Interviewer: The target is the phage-derived protein Gp49-like (DUF891) from Eubacteriales, possibly one domain of it: MLLKQIYTYCNESGVSQVLEFLKHSDDKIKKKFKYQLNILVAENRILCEPHVKHFIIERYRMFYEFRIKISKKIVRIIFCERDDNIVLLHAFYKHDKRDTEKALECALKIYEHLENDSLLPFQYLCEVMLK

The starting nanobody, numbered sequentially along its chain, is: EVQLQASGGGFVQPGGSLRLSCAASGSTFSSNVMGWFRQAPGKEREFVSAIFLRRPSSSYYADSVKGRFTISRDNSKNTVYLQMNSLRAEDTATYYCAPLEVKARDLPYDYWGQGTQVTVSS

Predicted starting complex, target first:
């Protein structure tokens, strides 16, 4: 079985919204995300509730969501699978259900035109970029 | 087929500079992201820097080299460079270039090539 790798989507300017979101987040959020990511990599499979939600509605069935809560802050990171690897698409603070719907629509626009040359290997960069 | 050759290493005193080159022979780079890595004796190979090959400039650096090293590319020459300034003893290592995907996927050592030695010492 091939090991899953983590990528993050970069826009036409080479910017990963997920990476920039996490770089500017609280240290506790960064540490919790790194911990959950390391478990996913070590288990070589997508985690389940309560850490990861898989969306069931047909329009968004390709999407999963990392779920992080630190104090009163709720962070969500939308991702999909591509060639058995993980692609991080969009990160956001969740305040209500409208935030999730907006994020899923953003992720869907990215997903519909996702290409391999827009993917930045993330797992290795997580150690370097999220200090 | 595609061979990556890192070069430009040498012996330098602390505070000195070196410029490393990584050239692909025979064809264009097949990867979207190229990286520089280094390995000191007795240590695991570590990330130094990375650059997107086909997008407007996006460069990434390990904290230990940020502000001192600059990665760049020349796609017309199929070459990636690493300008290393303000070198320190802890920068002593063999430096390798490889697609960032190679490290992430734990690909065979023959992708890494022989590397180029950088020695920083008084």

Designer: Every structure and outcome here is computed, and none is measured in an assay.

Interviewer: The first candidate is F52Y+S58T+K103R. What do the original residues touch?

Designer: In the nanobody's CDR2, F52 rests against target C10 and L120, and S58 grazes target G14. In CDR3, K103 lies against target Y124. Predicted binding is weaker than for the starting design. The model cannot place this candidate reliably, so its contacts are unknown.

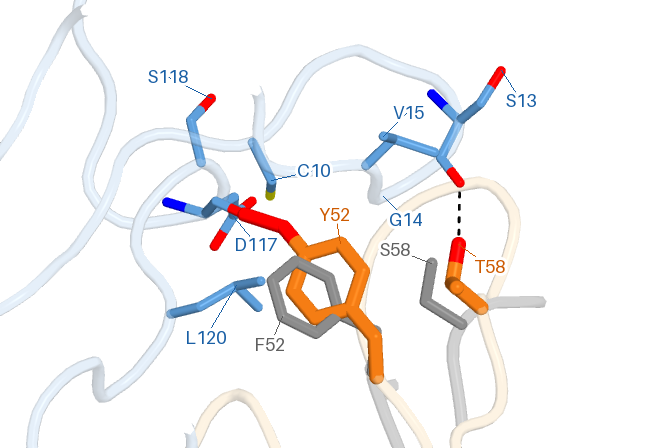
F52Y+S58T near target C10, G14 and L120, with old side chains gray, new ones orange and target residues blue. Here and below, any dashes link polar atoms that lie close in one sampled model; the text goes by what most predictions agree on, which may be fewer bonds.

Interviewer: What about L100M+K103W+A104T, all in CDR3?

Designer: L100 nestles against target P121, Y124 and L125, K103 meets Y124, and A104 brushes target Q5. The candidate is inferior by the score and has no dependable pose. Trading branched leucine for flexible methionine might loosen the packing.

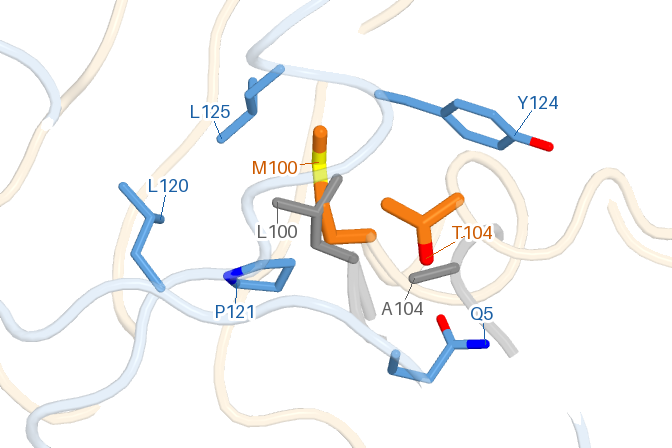
L100M+A104T with target Q5, P121, Y124 and L125.

Interviewer: And F52W+E101I+A104Y?

Designer: Besides F52 and A104, this changes CDR3's E101, which sits against target P121. Predicted affinity is lower. No clear pose emerges, so crowding by the two larger rings is only a guess.

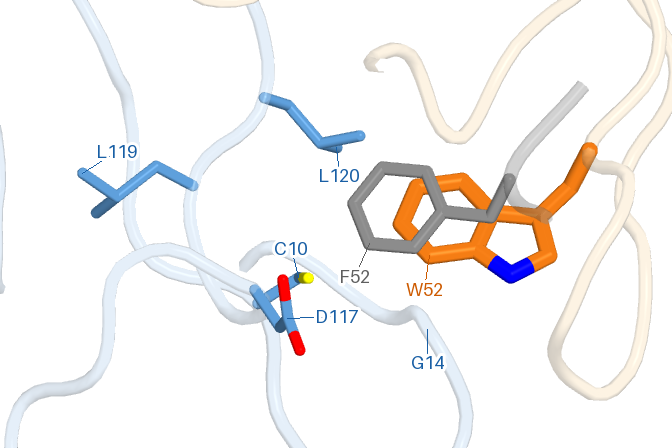
F52W beside target C10, L119 and L120.

Interviewer: How does F52R+R54N+E101A fare?

Designer: F52 and E101 cover target C10, L120 and P121, while CDR2's R54 has no lasting partner. The mutations are predicted to weaken binding, and the placement is uncertain. A charged arginine may be a poor match for the nonpolar C10 and L120.

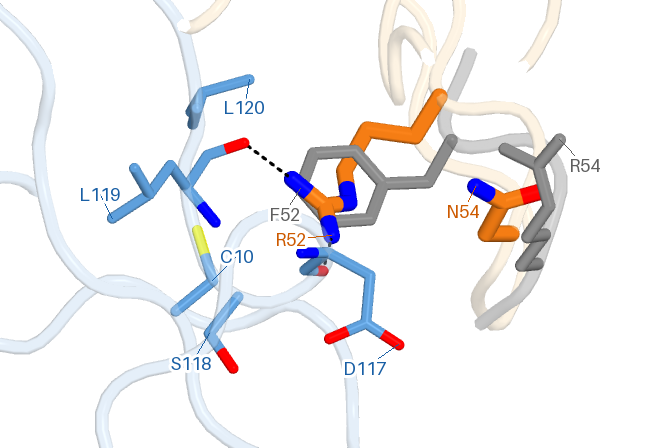
F52R+R54N near target C10, D117 and L120.

Interviewer: What happens with N32V+E101W+R105P?

Designer: N32, in CDR1, hydrogen-bonds to the backbone of target N116 and leans on target D117. E101 meets target P121, and CDR3's R105 skims target Q5. By the model, this candidate is less likely to bind. Its pose is unresolved, though valine's side chain could not make asparagine's hydrogen bond.

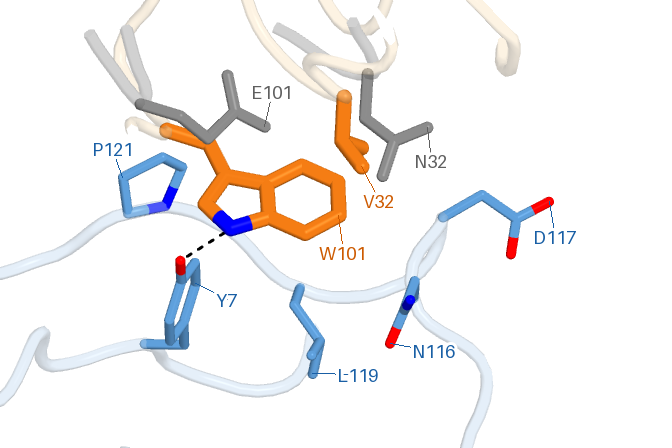
N32V+E101W with target N116, D117 and P121.

Interviewer: Next is F52Y+R55N+S57Q.

Designer: All are in CDR2. Near F52, R55 hydrogen-bonds to the backbone of target N11 and D117 and rests on target S118, while S57 just reaches target S13. Predicted binding is weaker, with no trustworthy pose to show why.

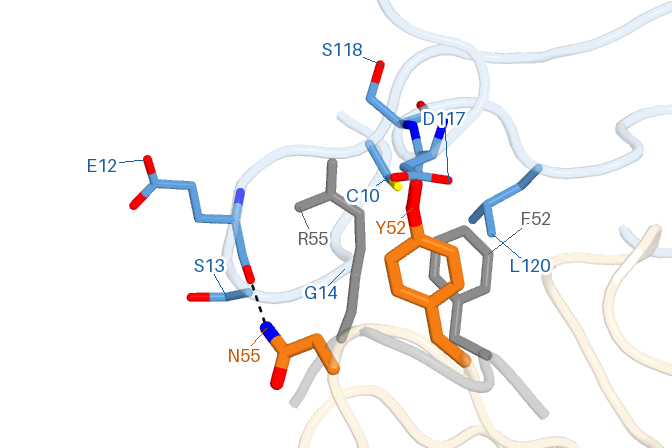
F52Y+R55N near target C10, D117, S118 and L120.

Interviewer: And F52T+S58D+K103R?

Designer: These are again the residues facing target C10 and L120, G14, and Y124. The candidate is inferior by the score and cannot be positioned with confidence. Threonine offers far less nonpolar surface than phenylalanine, which may contribute.

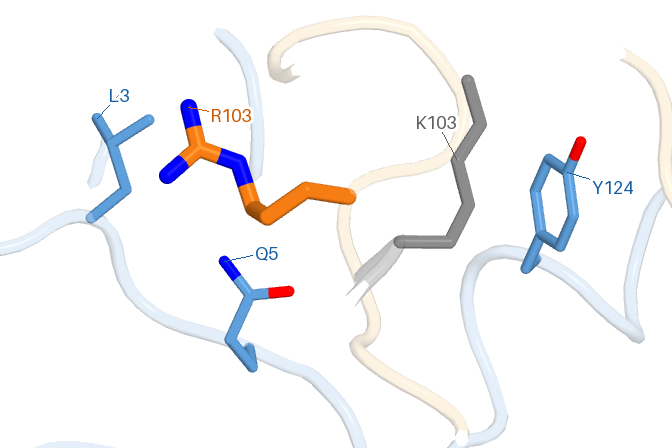
K103R laid onto the earlier design's pose, with target L3, Q5 and Y124.

Interviewer: What does F52Y+S58R+R105Q do?

Designer: It replaces the ring on target C10 and L120 and two light contacts, with target G14 and Q5. Predicted affinity drops, and the pose is unsettled. Tyrosine's added hydroxyl could be awkward on that patch, but F52Y never appears alone.

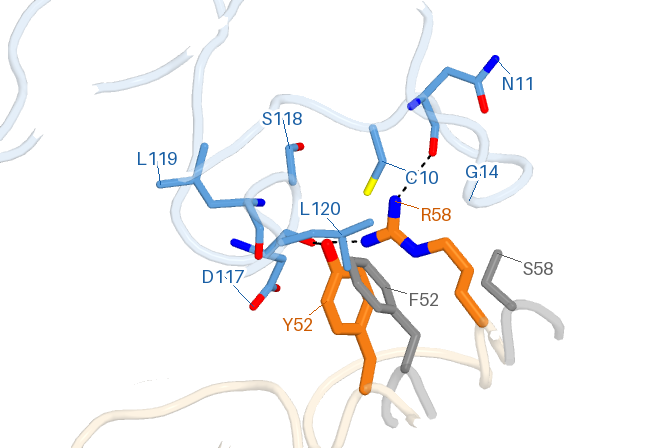
F52Y+S58R beside target C10, G14 and L120.

Interviewer: Then F52L+S57Y+K103R?

Designer: F52 and K103 provide packing, and S57 has only its slight touch on target S13. The model rates this candidate less likely to bind and finds no firm pose. Leucine keeps position 52 nonpolar, so either that is not enough or the other mutations carry the cost.

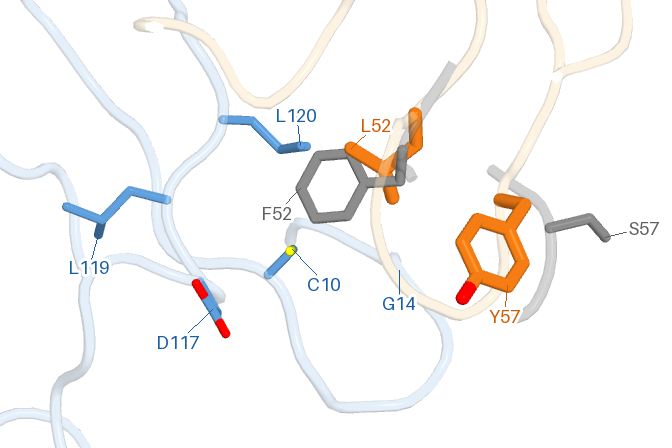
F52L+S57Y near target C10, G14 and L120.

Interviewer: What about N32H+R55Y+E101W?

Designer: N32 and R55 both hydrogen-bond to the target's backbone, and E101 adjoins target P121. The combination is predicted to weaken binding. Without a reliable structure, I cannot tell which of the three rings, if any, fits poorly.

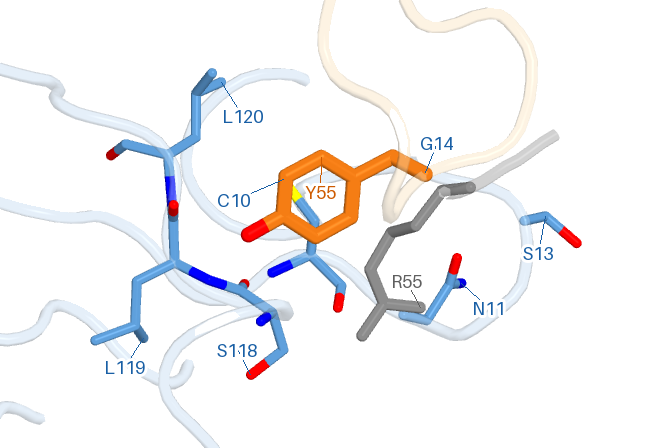
R55Y laid onto the earlier design's pose, near target N11, S13 and S118.

Interviewer: And R55N+P56N+R105Q?

Designer: R55 bridges target N11 and D117, its CDR2 neighbor P56 brushes target E12 and S13, and R105 grazes target Q5. Predicted binding is weaker, so the starting sequence remains the best design so far. The pose is uncertain, but losing proline might leave CDR2 floppier.

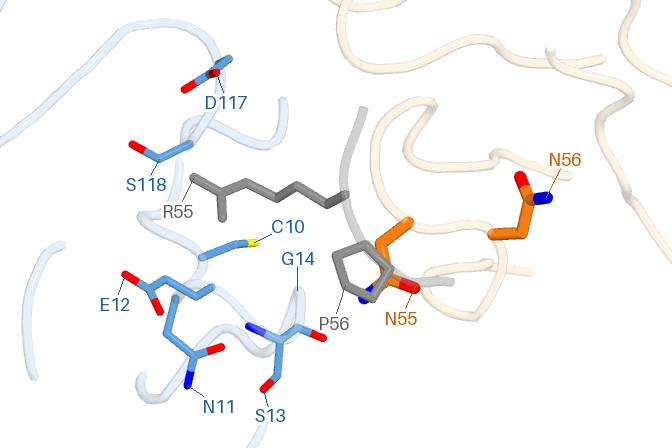
R55N+P56N laid onto the earlier design's pose, with target N11, E12, S13 and D117.

Interviewer: How about S58G+A104P+R105G?

Designer: All three originals touch the target lightly, S58 at G14, and A104 and R105 at Q5. Predicted binding is much stronger, and this becomes the best design so far. P104 now packs against target Y124, G58 still skims G14, and G105 has no stable contact. Elsewhere, nanobody E101 gains target Y7, and R55 loses its hydrogen bond to D117. Proline and glycine may reshape CDR3 to present a nonpolar surface to the tyrosine ring, though no single mutation can take the credit.

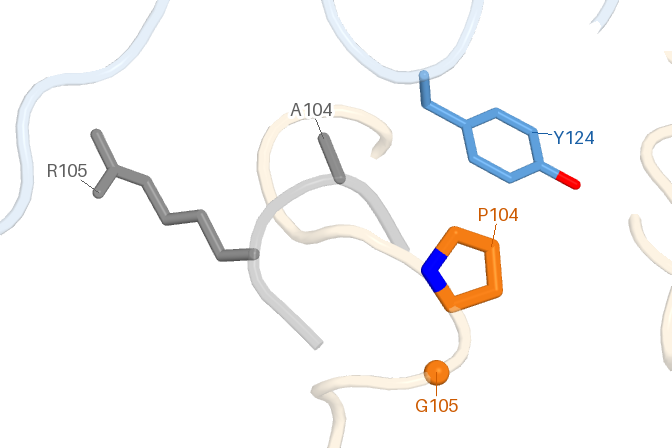
A104P+R105G with target Y124, the old binder laid onto the new pose.

Interviewer: On that design, what does R55G+K103N+P104I do?

Designer: R55 hydrogen-bonds to target N11's backbone and lies along target D117 and S118. K103 now only brushes target Q123 and Y124, and P104 sits on Y124. Predicted affinity is higher, so these mutations are carried forward too. G55 and N103 make no persistent contact, I104 keeps Y124, and E101 loses Y7. Nanobody P56 settles on S118, and S57 hydrogen-bonds to target E12's backbone, including through its own backbone. Glycine may let CDR2 bend closer to that target loop, although its effect is not isolated.

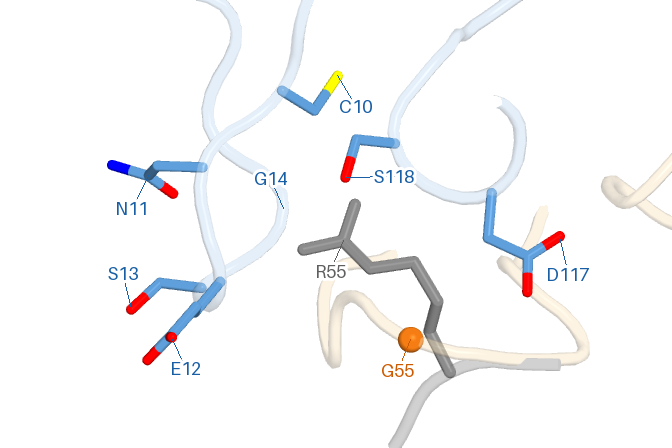
R55G near target N11, E12, D117 and S118.

Interviewer: What about N32I+F52V+P56R?

Designer: In the best design so far, N32 rests on target D117 and hydrogen-bonds to its backbone. F52 spans target C10, S118, L119 and L120, and P56 meets S118. The candidate is far inferior by the score, with no credible pose. Plausibly, isoleucine forfeits the hydrogen bond, valine covers too little surface, and arginine loosens the turn.

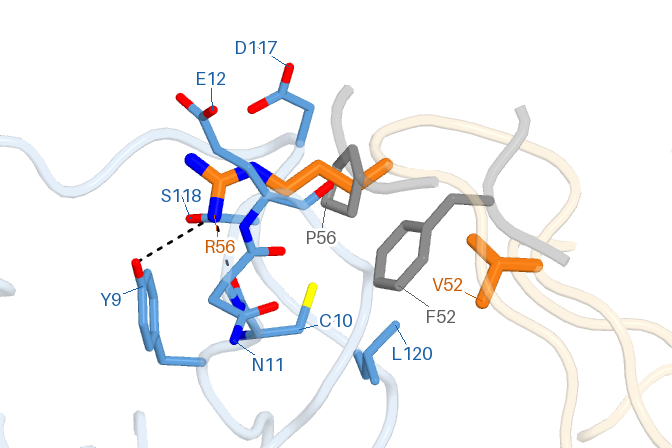
F52V+P56R with target C10, D117, S118 and L120.

Interviewer: And P56S+S57G+I104A?

Designer: P56 sits on target S118, S57 holds target E12's backbone, and I104 leans on target Y124. Predicted binding is far weaker. S56 picks up a hydrogen bond to E12's backbone, but G57 and A104 make no steady contact. Nanobody N32 loses D117, and framework F47 loses a backbone hydrogen bond to Y124, while framework Y60 gains target L19. A more flexible CDR2 and less cover for Y124 may together shift the interface.

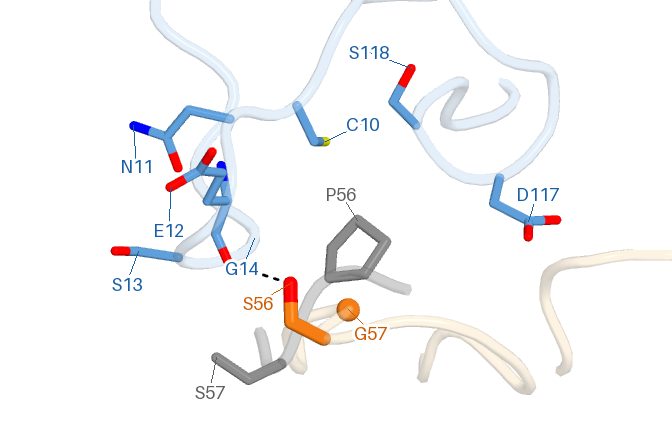
P56S+S57G near target E12, S13 and S118.

Interviewer: What happens with N32K+S57K+G58A?

Designer: N32 holds target D117, S57 holds target E12, and G58 pairs backbone to backbone with target S13. Predicted affinity is about the same, so the mutations are not kept. The nanobody adopts a different pose, in which none of the new residues has a lasting contact. The contacts do not explain the tie.

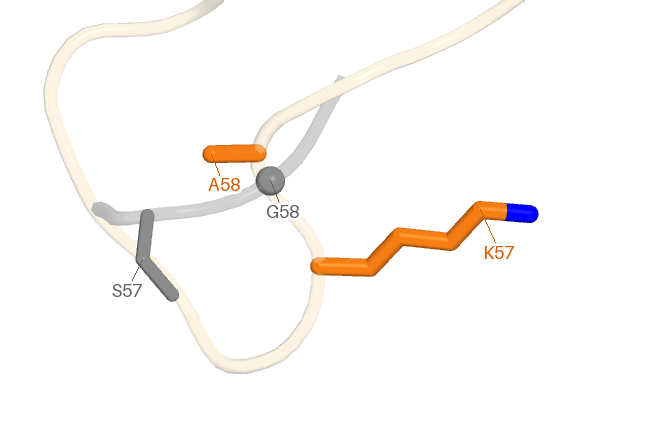
S57K+G58A, with the old binder laid onto the new pose and no target residue close enough to draw.

Interviewer: Which design is best overall?

Designer: The one carrying R55G+S58G+K103N+A104I+R105G. Its predicted binding is much stronger than at the start, with moderate confidence in the interface: EVQLQASGGGFVQPGGSLRLSCAASGSTFSSNVMGWFRQAPGKEREFVSAIFLRGPSGSYYADSVKGRFTISRDNSKNTVYLQMNSLRAEDTATYYCAPLEVNIGDLPYDYWGQGTQVTVSS

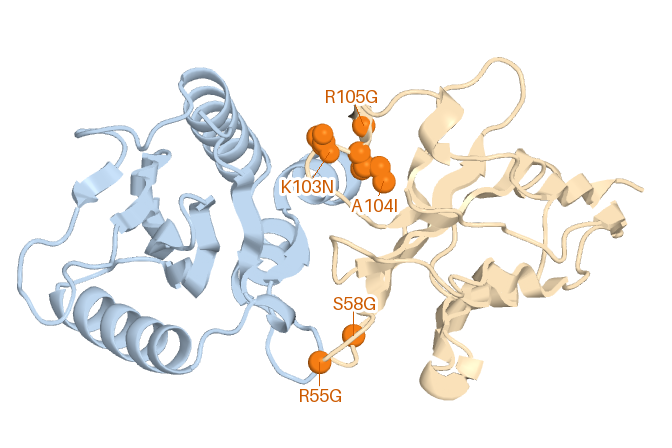
The final complex, with the target pale blue, the binder pale orange and side chains that differ from the start as orange spheres.

Interviewer: What does this target want from a binder?

Designer: The predictions favor nonpolar cover over the target's stretch from L120 to V128. Nanobody F37, F47, L100 and I104 surround target Y124, and proline also suits position 104. Nanobody V33 and Y60 meet target L120, and V102 reaches target Q5, Y7, P121 and Q123. They also favor keeping F52 against target C10 and L120, since every candidate replacing it has weaker predicted binding, though always with other mutations.

At the edge, the model favors a compact CDR2, with G55, P56, S57 and G58, that hydrogen-bonds to the backbone of target E12 and S13. Target D117 takes a backbone hydrogen bond from nanobody N32 and a salt bridge from R54. The predictions argue against replacing F52 or trimming P56, S57 and I104 together. Nanobody K66 also lies near target K23, a pairing of like charges that may be worth avoiding but remains untested.